The target is a bacterial protein containing a DUF4935 domain. Its binding site combines an exposed strand edge with a neighbouring, largely hydrophobic surface formed by helices and loops.

Target sequence: MSSPAVQTEAIFLLDRNVVSLIKDAVAGKTQTDAKKQAYLEWLRTLDVPVHSISPLLSTMEGEKGYEDSIREKAASLEKETYAVGQFFKCASTDAAHLLGFRDSVAGLFTGMKESLWDERADFLIKAAPLVAQKVAVSKRRGLENELVQLARATGLAANDAIVILFLACLYGSDAARRVIKPAKPSVHNVLTDLHAIPRVGMVKAIAKQLPSPLRVRLLTRDEGLFDVLKHMRIVRPRFATANRLEMQIEYRPALFPALAAADAFALLQRLEDAATSNTSSGAI

Starting design, a 66-residue minibinder: MPKIYIDLKTPKGSVKPTKEQMEKEMLELFFGFLLSEEEVKKELKEIKEEIKKRGGKEDLLLEFKI

A model of the two together, with the target as the first chain:
Amino acid sequence: MSSPAVQTEAIFLLDRNVVSLIKDAVAGKTQTDAKKQAYLEWLRTLDVPVHSISPLLSTMEGEKGYEDSIREKAASLEKETYAVGQFFKCASTDAAHLLGFRDSVAGLFTGMKESLWDERADFLIKAAPLVAQKVAVSKRRGLENELVQLARATGLAANDAIVILFLACLYGSDAARRVIKPAKPSVHNVLTDLHAIPRVGMVKAIAKQLPSPLRVRLLTRDEGLFDVLKHMRIVRPRFATANRLEMQIEYRPALFPALAAADAFALLQRLEDAATSNTSSGAI
Amino acid sequence: MPKIYIDLKTPKGSVKPTKEQMEKEMLELFFGFLLSEEEVKKELKEIKEEIKKRGGKEDLLLEFKI
Repeated sequence: MSSPAVQTEAIFLLDRNVVSLIKDAVAGKTQTDAKKQAYLEWLRTLDVPVHSISPLLSTMEGEKGYEDSIREKAASLEKETYAVGQFFKCASTDAAHLLGFRDSVAGLFTGMKESLWDERADFLIKAAPLVAQKVAVSKRRGLENELVQLARATGLAANDAIVILFLACLYGSDAARRVIKPAKPSVHNVLTDLHAIPRVGMVKAIAKQLPSPLRVRLLTRDEGLFDVLKHMRIVRPRFATANRLEMQIEYRPALFPALAAADAFALLQRLEDAATSNTSSGAI
Repeated sequence: MPKIYIDLKTPKGSVKPTKEQMEKEMLELFFGFLLSEEEVKKELKEIKEEIKKRGGKEDLLLEFKI
């Protein structure tokens, strides 16, 4: 292996729950939870020169999500970059860099506005009771129609990420059910998890400008979220304008475990048809 | 497939960047640490080549540069 020209091959974006675990470890807290200890040991396997580690997603999320002030985000950035920089010895980290641009980074994150938060919150509140109990096979197609109509009523495309998440839950995804927790959902937690997708997409859009390919990977301790996200692919992440990043999500049929692949493709096609037909023009 | 998006706020009273300017600023902000590391590695390579041309010891310079 040629050592002087080692190129970063992947960057790992740490979710808040991973950064919190790292902060505890750096502070010297003893982990009595076997799962947390195993995760820390696994994180150590990532500490190699071809990897980069970044707390950017955790800082974007903040303590209160998008309610954080610039000063609060800057303080979080300092703590999180310090912890990551202490924990990883061989991998590169953005710690010193982010501290050098602390106010600009905090200002950027405070000024970000992600699409459709209120619409997705409204959908989530209204849809959760519909899937609170597991749905009998014979009733699933009727409930699918109800969810699609609810998407329309709340101003969402039929294949919006929150609608897809509910349809995954309807069609047997235990992971989607764990993310939603439909018997007692936390609107903020579900939407924060869902909005990790466009944030990863933003990082991917920026990374396209790098001279060499860079894999952008999310790390989270939320097994339900991880299991859902591996069936979603961010496609065409890009700057649409100076002030807007855009992307789309491609969904895999395995997201719907109770459906055979052909039926999952048919579902996805129905959702695409419904999404494109919701205008009066027909030119879509 | 519906588009999802993130809007970026421009501070009030500031000159709005072009798309190209924003892309470059975001590249530096998010990934400047990779570019700076690459510059350091490039400089060390140039120093090693210069030392080799003169027949000197390159290991000592690495200790003082890093």

None of these binders has been made or assayed, and all structures and binding effects are predictions. Each mutant is built on and compared with the working design, the best found up to that point.

At the start, the binder's N-terminal strand pairs with target L245 and M247 on one side and K113 and S115 on the other. Its first helix sets M22, M26, L27, F30 and F31 against a surface that includes target L108, I206, L210 and F239.

Under K9Q, G32N and K41I, predicted binding to the target is far worse. In the working design, loop residue K9 makes a backbone hydrogen bond with target G111, G32 in the first helix grazes target H97, and K41 in the second helix has no lasting contact. The mutant cannot be placed reliably on the target. Asparagine may crowd a spot where glycine fits, but the changes are not separated.

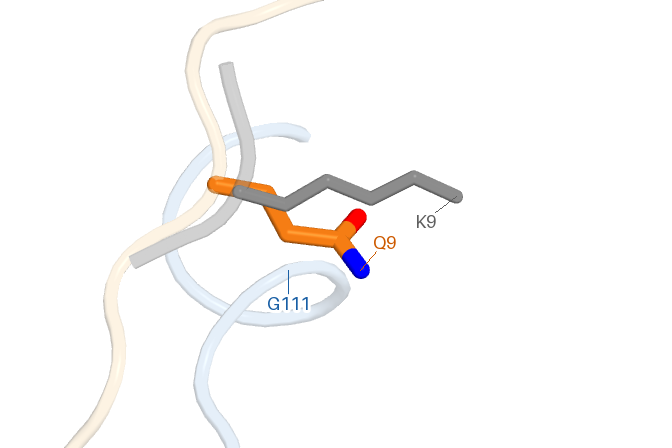
K9Q beside target G111, with the old side chain in gray, the new one in orange and the target in blue. Only one of the repeated predictions is pictured each time, with dashes for its possible hydrogen bonds; a bond that most other predictions lack is treated as absent in the text.

For M1F, L8H and M22F, the predicted result is worse binding. Binder M1 originally rests on target Q248 and E250, L8 just beyond the strand on target N243 and L245, and M22 on target F239 and A242. The new contacts are uncertain. A polar histidine may suit target L245 less well than leucine does, and either phenylalanine may be too rigid to replace methionine.

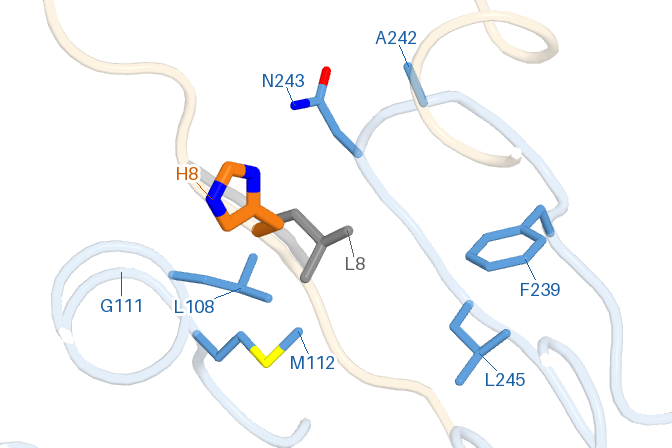
L8H among target residues including M112, N243 and L245.

The M22D, F30L and F31M form of the binder is predicted to grip the target far less tightly. Binder F30 normally lies among target L56, L108, M202, V203 and I206, while F31 extends the packing to target A207, L210 and L214. No dependable bound arrangement emerges. Removing both rings and putting a charge beside target F239 could each weaken this hydrophobic centre.

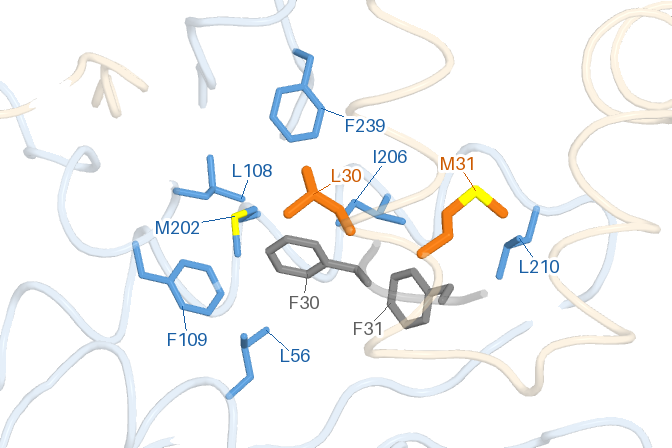
F30L and F31M with target residues including L56, L108, I206 and L210.

With M26Q, L29I and F31Y, modelled binding is much weaker. Before the changes, binder M26 contacts target L108, I206 and F239, L29 contacts target F101 and V105, and F31 has wholly nonpolar partners. The mutant's position is unresolved. Burying an amide or a hydroxyl may be costly, and β-branched isoleucine is generally less suited to a helix than leucine.

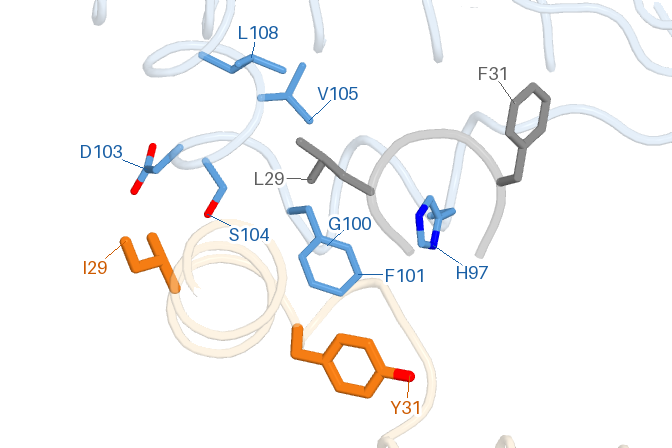
F31Y and L29I, laid onto the earlier design's pose, with target residues including H97, F101 and V105.

For Q21E, M26I and L27F, the predicted outcome is weaker binding. Binder Q21 has no persistent partner, whereas M26 and L27 both meet target I206, and L27 also reaches target Q209 and L210. The two replacements there stay hydrophobic, which suggests that shape matters too, although there is no trustworthy model of the complex to confirm it.

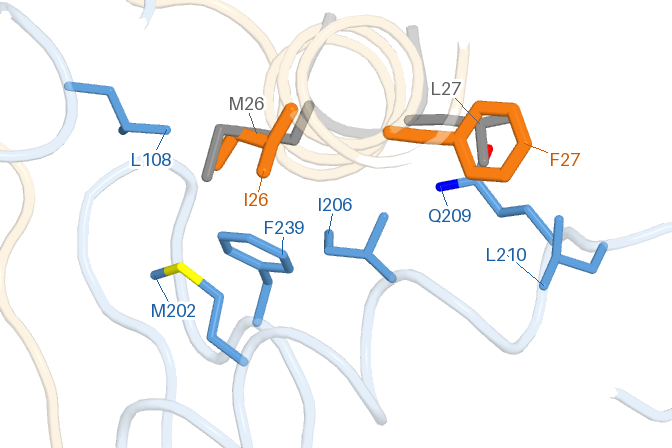
M26I and L27F near target I206, Q209, L210 and F239.

The L35Y form is predicted to hold the target more tightly. Binder L35, in the loop after the first helix, only brushes target L210. Tyrosine packs against that residue and also against M1, S3 and P4 at the target's N-terminus. Next to it, binder L34 gains backbone hydrogen bonds to target A5 and V6, although binder L29 loses contact with target V105. The larger ring appears to help settle the target's N-terminal segment against the binder. L35Y enters the working design.

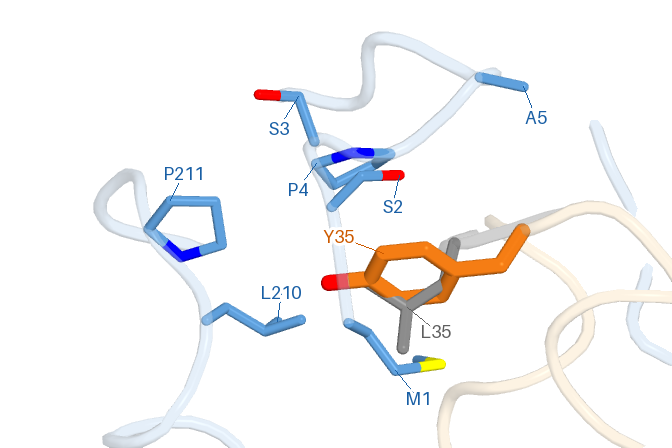
L35Y with target residues including M1, S3, P4 and L210.

Under K19E, F31I and E39M, computed binding falls sharply. In the working design, binder K19 hydrogen-bonds to the backbone of target F239, and E39 in the second helix does the same with target S2. Binder F31 covers the patch around target A207. The mutant has no well-defined placement. Isoleucine may underfill the space left by the ring, and methionine cannot readily replace the glutamate's hydrogen bond.

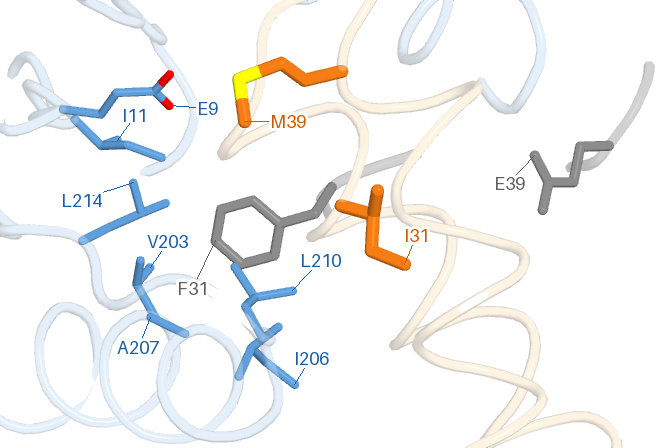
F31I and E39M with target residues including V203, A207, L210 and L214.

For P17L, L27F and L62F, the expectation is far worse binding. Binder loop residue P17 lies at the fringe of target A242 and N243, L62 in the C-terminal loop touches target L108, and L27 now sits among target M1, I206, Q209 and L210. What replaces these contacts is unclear. Losing proline may loosen its loop, and either new ring may be too bulky.

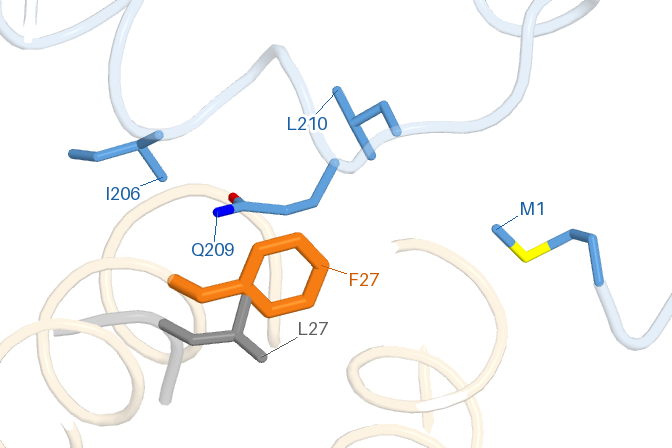
L27F, one of this mutant's changes, with target M1, I206, Q209 and L210.

The form carrying only L27F is predicted to grip far less tightly. The leucine's fit among target M1, I206, Q209 and L210 gives way to no convincing bound arrangement. This change is enough by itself to do the damage, so it may well contribute in both earlier mutants that contain it. The space probably cannot accommodate an aromatic ring.

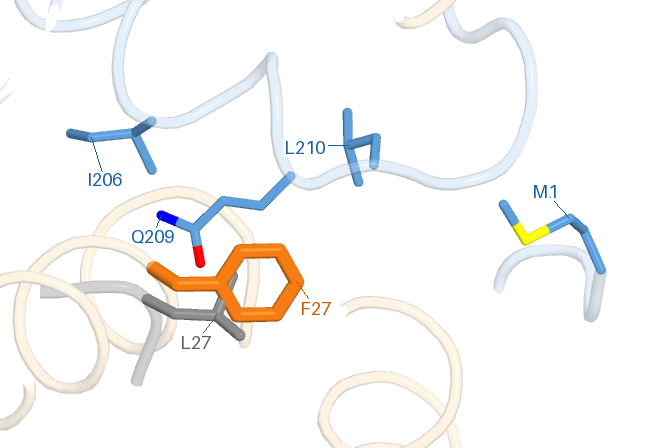
L27F alone, with target M1, I206, Q209 and L210.

Under E23S, M26Y and L27S, binding is expected to be much poorer. Binder E23 and M26 both lean on target F239, and M26 and L27 flank target I206. The altered helix cannot be positioned with confidence. Tyrosine may overfill the methionine's space, while the serines offer little surface for packing, but no single cause is isolated.

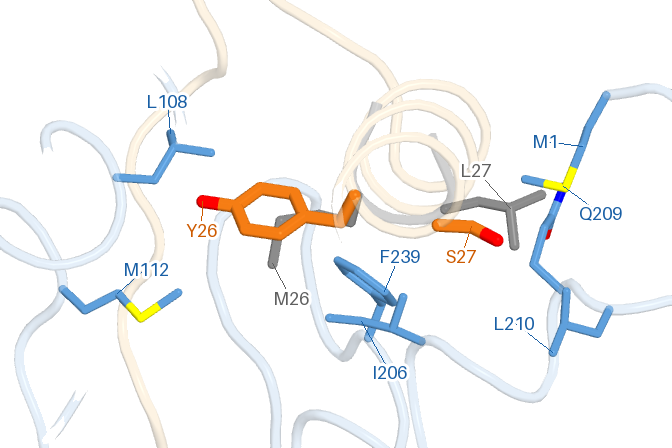
M26Y and L27S with target residues including L108, I206, L210 and F239.

For K12E, K16E and E28Y, the expected result is better binding. In the binder's loop, position 12 has no steady partner and position 16 only skims target N243, before and after. In the helix, Y28 keeps the backbone hydrogen bond to target H97 but loses the glutamate's contact with target M1, as do binder Y35, E39 and E43. Along the strand, binder K3 and I6 gain packing against target E246 and L245, respectively. These contacts do not clearly explain the gain or tie it to one change. All three pass into the working design.

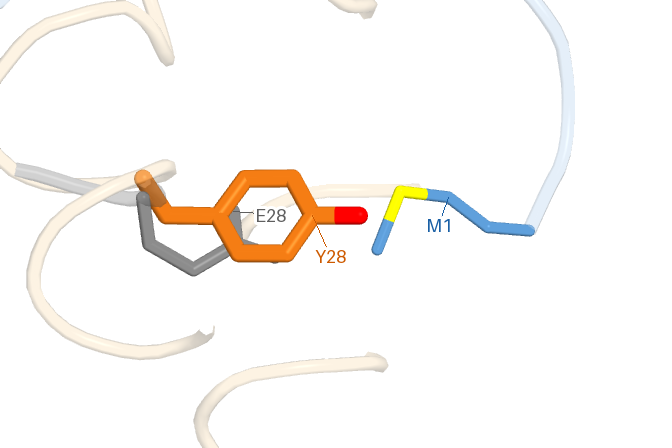
E28Y beside target M1.

The E25L, L27V and E63N form is modelled to grip about as tightly as the working design. Binder position 25 stays off the interface. V27 keeps target M1 and Q209 but loses L210, and N63 in the C-terminal loop trades a faint contact with target S104 for packing against G107. Position 27 thus seems to tolerate a smaller aliphatic residue, unless the other changes compensate. None is retained.

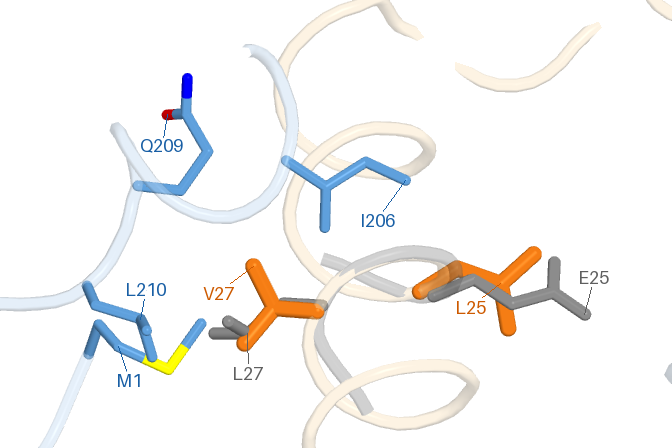
L27V and E25L with target M1, I206, Q209 and L210.

Under I4V, E39T and F64Y, predicted binding is essentially unaffected. Binder V4 preserves the backbone pairing with target M247 and the contact with P198, but no longer packs against M247 or I249. Binder T39 loses the hydrogen bonds to target S2 while binder E43 gains one, and position 64 shifts from target G107 to F101. Intact strand pairing and offsetting contacts may account for the tolerance. The working design is unchanged.

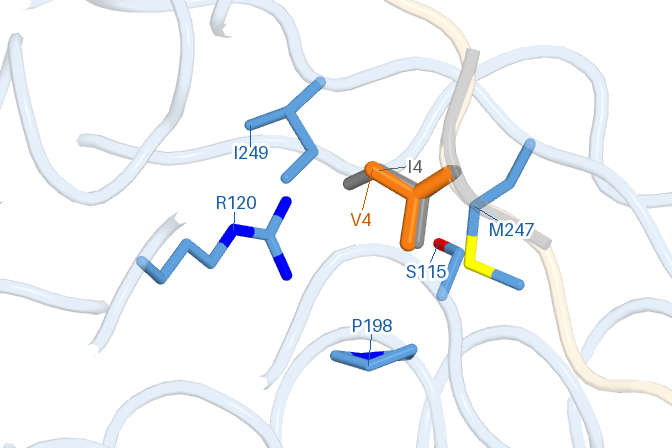
I4V with target residues including P198, M247 and I249.

For T10F, the computed result is no appreciable change in binding. The threonine, in the loop after the binder's strand, hardly reaches target N243, whereas phenylalanine packs against it. A ring laid on a polar loop residue probably offers little benefit, and the change is not kept.

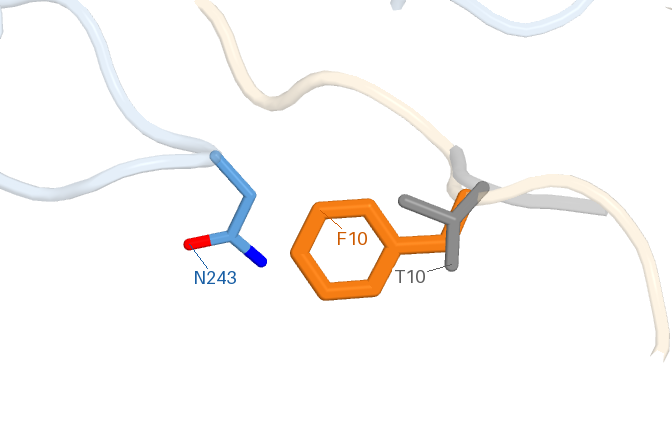
T10F beside target N243.

The best design overall carries K12E, K16E, E28Y and L35Y. It is predicted to bind far better than the starting design, and its interface is modelled with confidence.

Final sequence: MPKIYIDLKTPEGSVEPTKEQMEKEMLYLFFGFLYSEEEVKKELKEIKEEIKKRGGKEDLLLEFKI

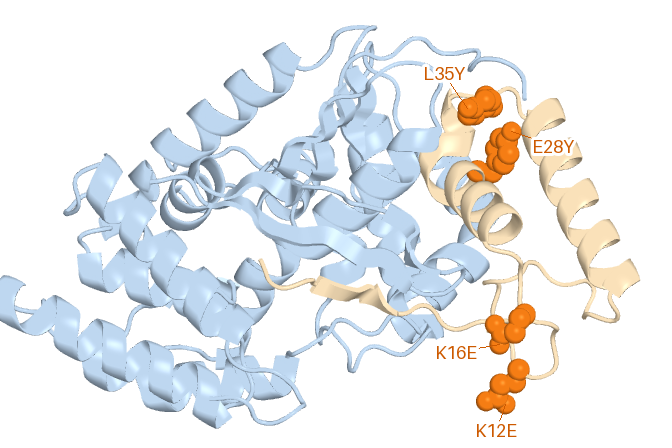
The final complex, with the target in pale blue, the binder in pale orange and side chains that differ from the start as orange spheres.

For this target, the predictions favor a binder strand that pairs with target L245 and M247, with aliphatic side chains at binder positions 4 and 6 and salt bridges from K3 and D7 to target E246 and R244. Beside it they favor a hydrophobic helix face, with flexible methionines at 22 and 26, leucine or perhaps valine at 27, and phenylalanines at 30 and 31 around target I206. Tyrosine at binder position 35, reaching the target's N-terminus, is the only gain traced to a single change, while E12, E16 and Y28 are favored as a set. The clearest thing to avoid is phenylalanine at 27. Polar or reshaped side chains at binder positions 22, 26, 30 and 31 also look unfavorable, although that evidence comes only from combined changes.